# Redesigning a minibinder for a bacterial TNase-like protein

Our target is a bacterial TNase-like domain-containing protein.

Target sequence: MYEYRATVDRIVDGDTVDFIVQLGFNISIKIRTRLAGVDTPERGHPDWGSATTLCRELLVEKALANDRNDMSVIIRTSKTGKYGRWIVHIDGVTDKLAERWPYKK

Starting binder: DRRRARLRALAEEARRAGSPFANLFRSVEEAAEENRRAARFAERLLRRLDTPRGRRELRRLFRPGNEEAFLRWLREIQREVRREEQ

Computed backbone of the complex, before any changes:
């Protein structure tokens, strides 16, 4: 499992987030990620907007709770690159989203 | 300046290929202006592209589904830079 420091580039929906991921040497990439263990409502569902907002709020809260001035969070992944998406865990974010919208299989 | 132009051309090639790493080469260009390790990384990356074999390898790594191989390739270049410092 790898840990990366990352900042949010865009919230796609409640379980899909685009991150700017630091690779070291001040080099970064933009990559689309899927939040591990989370399955939020799809577009068109009445709760899509509130799930997306909660994801954003939790990421901001996590970024501010870190004692840094760069709005970064730590993402952890055991899979990288497969099917074009990273599956990531983010302490205090993915666990809280999964309480509301767990991935059931 | 030649390094900058080469990195910009790579960024455009990656973008046209649909690579999720298209912005990497712009990030390398920007970091190399202010960071010695990033500058050495950029030099070694471009050196790998000085041969037809290296260019073919990079184009293969741009294809969807090769993201883990691409990250391994980048980490190898980073390790080379670190070994030079020891």
């Amino acid at each position: 499992m790898y840990e990366y420091r990352a900042t949010v580039d865009r919230i796609v929906d409640g379980d899909t987030v685009d991150f700017i991921v630091q690779l070291g040497f001040n080099i970064s990439i933009k990559i689309r990620t899927r939040l591990a263990g989370v399955d939020t409502p799809e577009r068109g569902h009445p709760d899509w907007g509130s799930a997306t907002t909660l994801c954003r709020e939790l990421l901001v809260e996590k970024a501010l709770a870190n004692d840094r001035n760069d709005m970064s969070v730590i993402i952890r992944t055991s899979k990288t690159g497969k099917y074009g998406r990273w599956i990531v865990h983010i302490d205090g974010v993915t666990d809280k989203l999964a309480e509301r919208w767990p991935y059931k299989k | 300046d030649r390094r900058r132009a080469r990195l910009r051309a790579l960024a455009e090639e990656a973008r046209r290929a649909g690579s999720p790493f298209a912005n990497l080469f712009r990030s390398v260009e920007e970091a190399a202006e202010e960071n010695r390790r990033a500058a050495r990384f950029a030099e070694r990356l471009l050196r790998r592209l000085d041969t037809p074999r290296g260019r073919r390898e990079l184009r293969r790594l741009f294809r969807p589904g090769n993201e883990e191989a691409f990250l391994r390739w980048l980490r190898e270049i980073q390790r080379e830079v670190r070994r030079e410092e020891q």

Every structure and binding outcome here is a computed prediction rather than a measurement.

## Val28→Ala + Glu68→Tyr

Val28→Ala + Glu68→Tyr may render the binder less potent than the current lead, our starting design. Ala28 still meets the target's Ile27, with less hydrophobic surface. Glu68 only grazes the target's Thr80, whereas Tyr68 lies against its Tyr2, Thr77, Ser78 and Lys79, hydrogen-bonding to Thr77 and the Lys79 backbone. Perhaps shrinking the valine outweighs those gains, but the mutations arrive together.

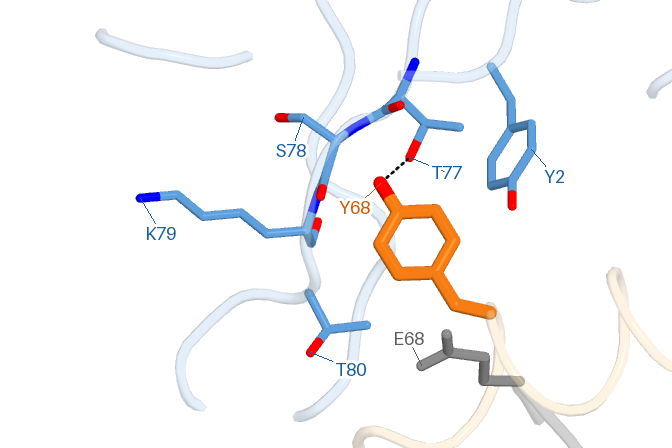
Glu68→Tyr near target Tyr2 and Thr77 through Thr80, with the old side chain gray, the new one orange and the target's residues blue. In every panel, a dashed line is a polar contact in that particular model; a bond that most other predictions lack is treated as absent in the text.

## Asn23→Leu

Given Asn23→Leu, the variant is expected to fall far short of the current lead. In the binder's second helix, Asn23 rests on the target's Ile29 and Lys30 and hydrogen-bonds to the Lys30 backbone. With leucine, no reliable complex emerges, plausibly because its side chain cannot satisfy a polar strand edge.

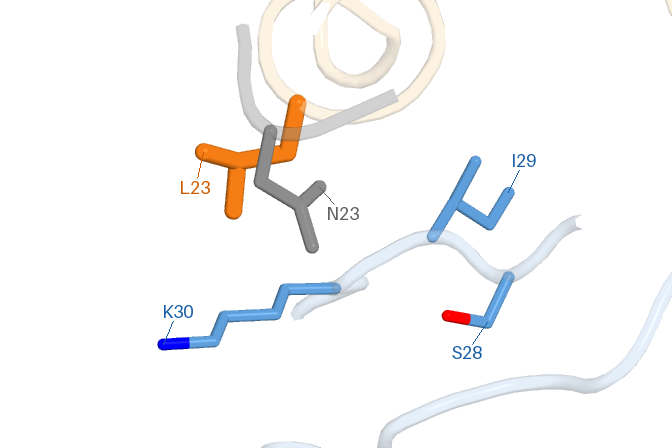
Asn23→Leu beside target Ser28, Ile29 and Lys30.

## Asn23→Ser

Computationally, the binder carrying Asn23→Ser binds more favorably than the current lead, and takes its place. Serine gives up the target's Ile29 but keeps the packing and backbone hydrogen bond at its Lys30. A shorter polar side chain may let the helix sit more comfortably against the strand.

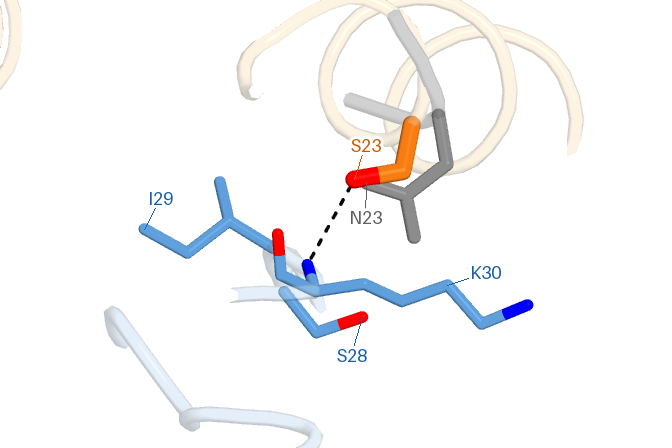
Asn23→Ser beside target Ser28, Ile29 and Lys30.

## Ser27→Gln

Ser27→Gln may make the binder much less potent than the current lead. One helical turn along, the binder's Ser27 hydrogen-bonds to both the backbone and side chain of the target's Ser28. With glutamine, the binder cannot be placed convincingly. It is polar too, but probably too long for such a close approach.

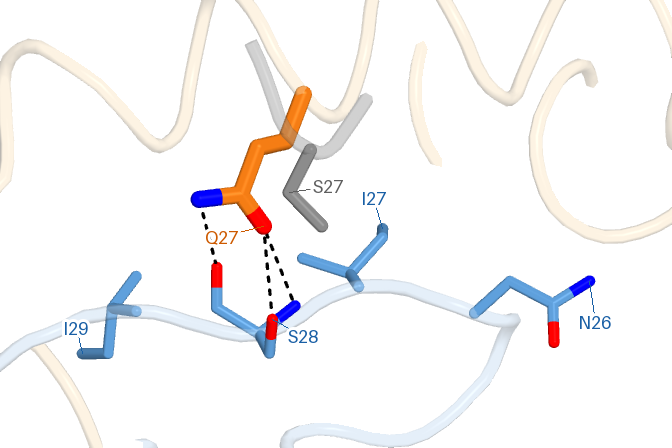
Ser27→Gln beside target Asn26 through Ile29.

## Ala31→Ile + Arg37→Asn

With Ala31→Ile + Arg37→Asn, we expect binding far below the current lead's. Before the change, the binder's Ala31 and Arg37 rest on the target's loop residues Asn26 and Phe25, respectively; afterward, the pose is uncertain. Isoleucine could crowd the loop, or asparagine could lack arginine's reach.

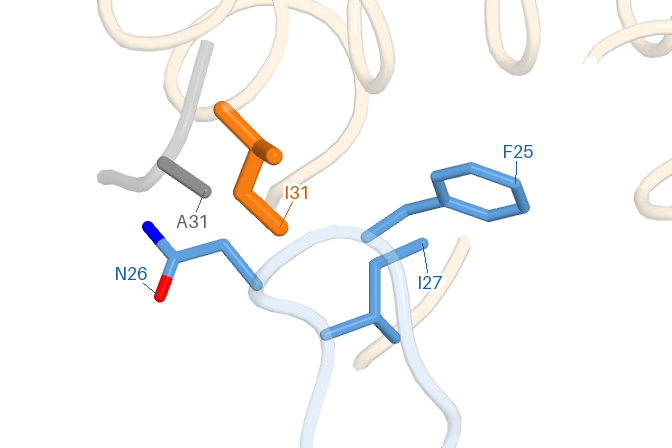
Ala31→Ile beside target Phe25, Asn26 and Ile27.

## Asn35→Ser + Glu68→Tyr

In the model, the binder carrying Asn35→Ser + Glu68→Tyr compares favorably with the current lead, so both mutations stay. Loop residue Asn35 only brushes the target's Phe25 and Asn26, and serine makes no lasting contact. In the binder's fifth helix, tyrosine replaces a marginal contact with packing against the target's Tyr2, Ser78 and Lys79. The neighboring Glu67 also reaches the target's Trp86.

The aromatic ring is a tempting explanation, and would point to Val28→Ala as the earlier liability, but neither variant isolates it.

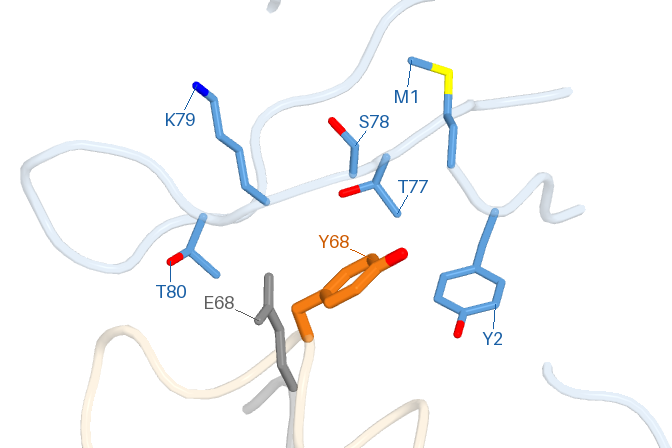
Glu68→Tyr near target Met1, Tyr2 and Thr77 through Thr80.

## Leu71→Ala

Leu71→Ala may leave the binder less potent than the current lead. Leucine packs against the target's Tyr4 and Trp86. Alanine touches Tyr2 and Tyr4 but loses the tryptophan, while the binder's Leu74 picks up the target's Leu23. A methyl group probably fills this aromatic patch too poorly.

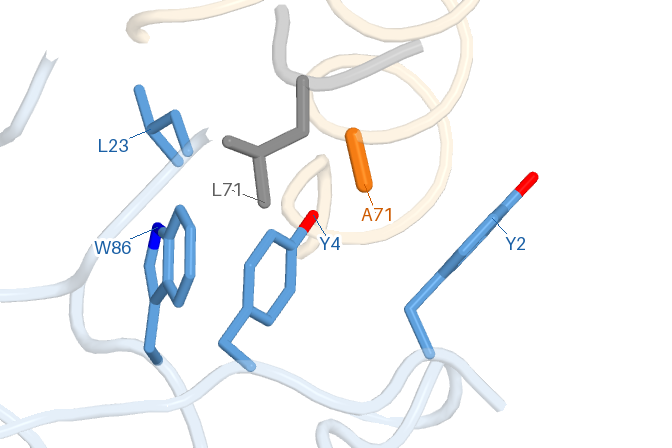
Leu71→Ala among target Tyr2, Tyr4, Leu23 and Trp86.

## Ser23→Pro

Given Ser23→Pro, predicted binding falls well below the current lead's. The hydrogen bond and packing at the target's Lys30 vanish. The binder's Ser27 also loses packing and a hydrogen bond with the target's Ser28, and its Glu67 leaves the target's Trp86. Proline cannot donate a hydrogen bond and may distort the helix, which could explain the spreading losses.

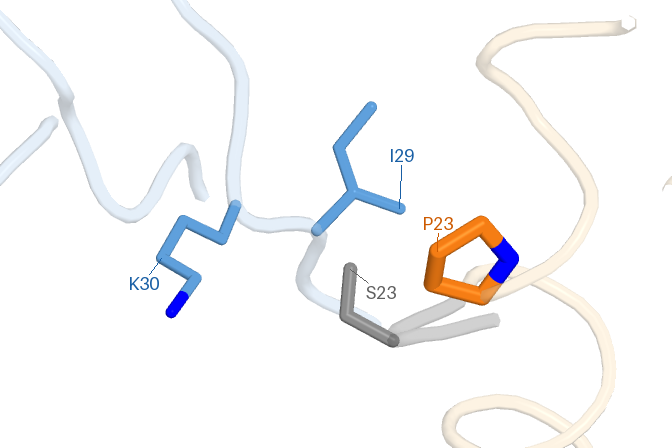
Ser23→Pro beside target Ile29 and Lys30.

## Ser27→Gln + Gln78→Val

Computationally, Ser27→Gln + Gln78→Val compares very unfavorably with the current lead, and no dependable pose appears. Besides disturbing the pairing with the target's Ser28, we replace a glutamine that hydrogen-bonds to its Leu23 backbone and rests on its Phe25. Valine's side chain cannot make that bond, but Ser27→Gln is already damaging alone, so valine's share is unknown.

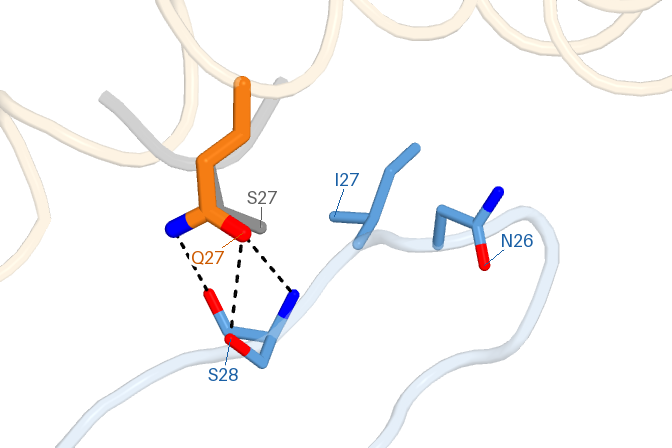
Ser27→Gln beside target Asn26, Ile27 and Ser28.

## Ser23→Glu

Ser23→Glu may render the binder far less potent than the current lead. An acid beside the target's Lys30 sounds attractive, yet glutamate only packs there, and the backbone hydrogen bond disappears. Alongside leucine and proline, this suggests the position needs a compact hydrogen-bond donor.

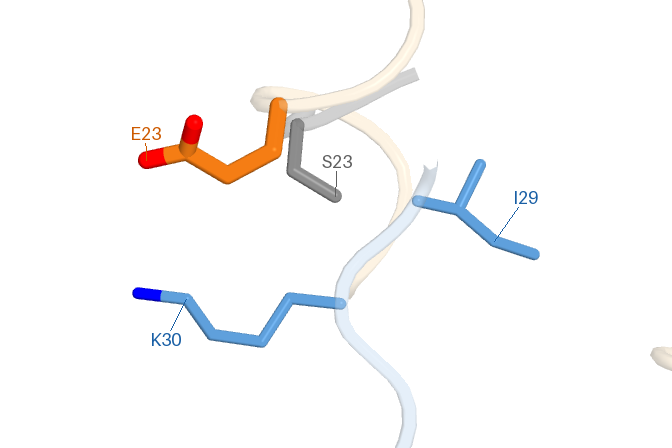
Ser23→Glu beside target Ile29 and Lys30.

## Pro20→Trp + Ala38→Met

Given Pro20→Trp + Ala38→Met, the variant is expected to trail the current lead badly. The binder's Pro20 skims the target's strand from Ile29 to Ile31, and its Ala38 skims the target's Phe25. With both enlarged, the complex cannot be modelled with confidence. Either site may lack room for the bulk.

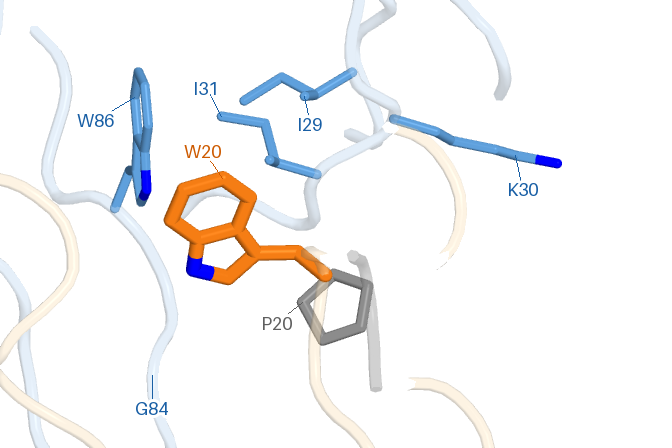
Pro20→Trp near target Ile29, Lys30, Ile31, Gly84 and Trp86.

## Ala38→Pro + Gln78→Asp

The binder carrying Ala38→Pro + Gln78→Asp is computed to bind far less favorably than the current lead, with no trustworthy pose. Proline could kink the binder's third helix near the target's Phe25. Aspartate, shorter and charged, seems ill suited to replace glutamine's hydrogen bond to the target's Leu23 backbone. We cannot separate these effects.

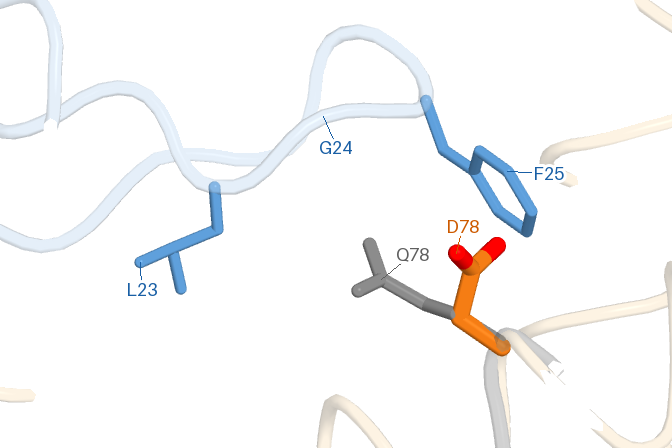
Gln78→Asp near target Leu23, Gly24 and Phe25, with the variant overlaid on the earlier design's pose.

## Arg82→Tyr

Arg82→Tyr may lower the binder's potency relative to the current lead. Both side chains lie against the target's Phe25, so the contacts do not explain the drop. Offering this phenylalanine another ring brings no predicted benefit here.

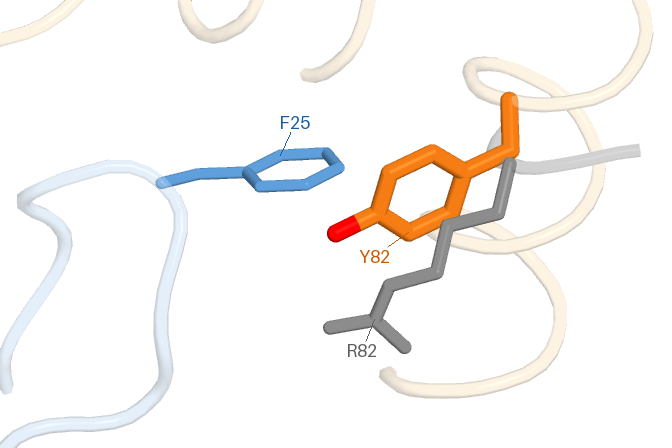
Arg82→Tyr beside target Phe25.

## Pro20→Leu

Given Pro20→Leu, we expect the variant to fall short of the current lead. Leucine reaches the target's loop at Gly84, whereas proline only brushes its Ile29, Lys30 and Ile31. Proline's compact, rigid ring may help set up the binder's second helix, and could be worth more than the new contact.

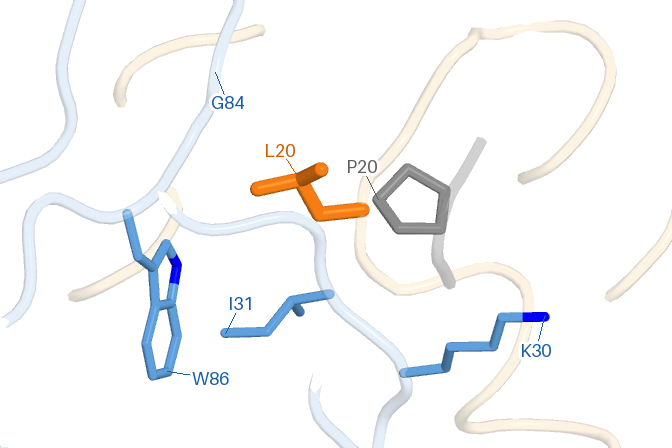
Pro20→Leu near target Lys30, Ile31, Gly84 and Trp86.

## Glu67→Pro

Computationally, the binder carrying Glu67→Pro binds more favorably, and becomes the current lead. Both residues rest on the target's Trp86, so the partner alone tells us little. Proline removes a charge and offers a nonpolar ring to the indole, and it may also stiffen this part of the binder's fifth helix.

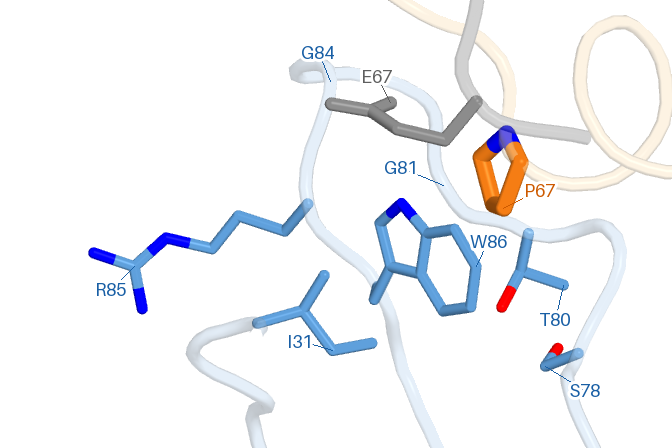
Glu67→Pro near target Trp86, with Ile31, Ser78, Thr80, Gly81, Gly84 and Arg85 around it.

## Arg37→Phe + Pro67→Ile

Arg37→Phe + Pro67→Ile may render the binder much less potent than the current lead. Phenylalanine scarcely reaches the target's Phe25, where arginine packs. Isoleucine keeps the target's Trp86, but the binder's neighboring Tyr68 loses its packing on the target's Thr77. Either mutation could be responsible.

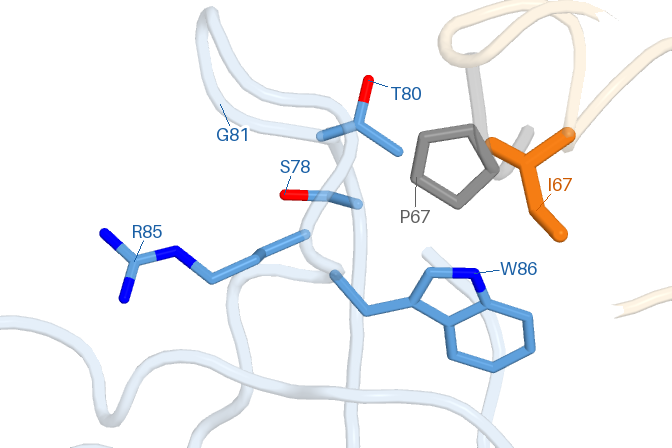
Pro67→Ile near target Ser78, Thr80, Gly81, Arg85 and Trp86.

## What this target asks of a binder

Our best design carries Asn23→Ser, Asn35→Ser, Glu67→Pro and Glu68→Tyr. It is predicted to bind far better than the starting design, with a confidently modelled interface.

Final binder: DRRRARLRALAEEARRAGSPFASLFRSVEEAAEESRRAARFAERLLRRLDTPRGRRELRRLFRPGNPYAFLRWLREIQREVRREEQ

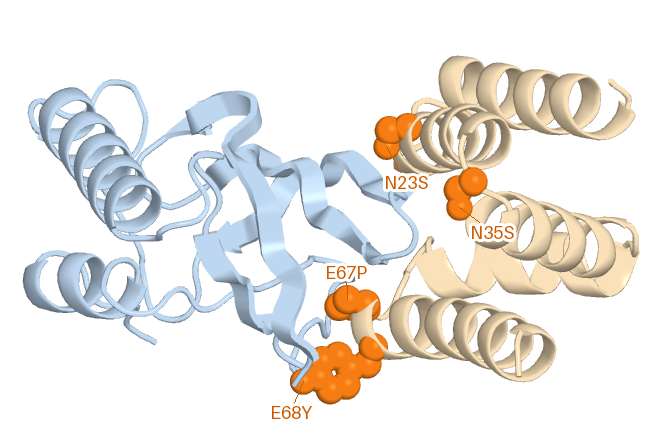
The final complex, with the target pale blue, the binder pale orange and the side chains that differ from the start as orange spheres.

Along the target's strand, the predictions favor small polar side chains: the binder's Ser23 and Ser27, hydrogen-bonding to the target's Lys30 and Ser28. Beside them, the binder's Phe21, Leu24 and Val28 cover the target's Ile27 and Ile29.

Around the target's Phe25, they favor keeping the binder's Arg37, Phe41, Val81 and Arg82, along with Gln78, which also hydrogen-bonds to the target's Leu23 backbone. Of these, only position 82 is tested alone.

At the target's Tyr2, Tyr4 and Trp86, they favor rings and substantial nonpolar side chains, supplied by the binder's Pro67, Tyr68, Phe70 and Leu71. Tyr68 also hydrogen-bonds to the backbone at the target's Met1 and Thr77, though its benefit is only seen together with Ser35.

In the binder, the predictions argue against leucine, proline or glutamate at 23, glutamine at 27, alanine at 71, tyrosine at 82 and leucine at 20. Here, close fit and well-placed hydrogen bonds appear to matter more than added bulk.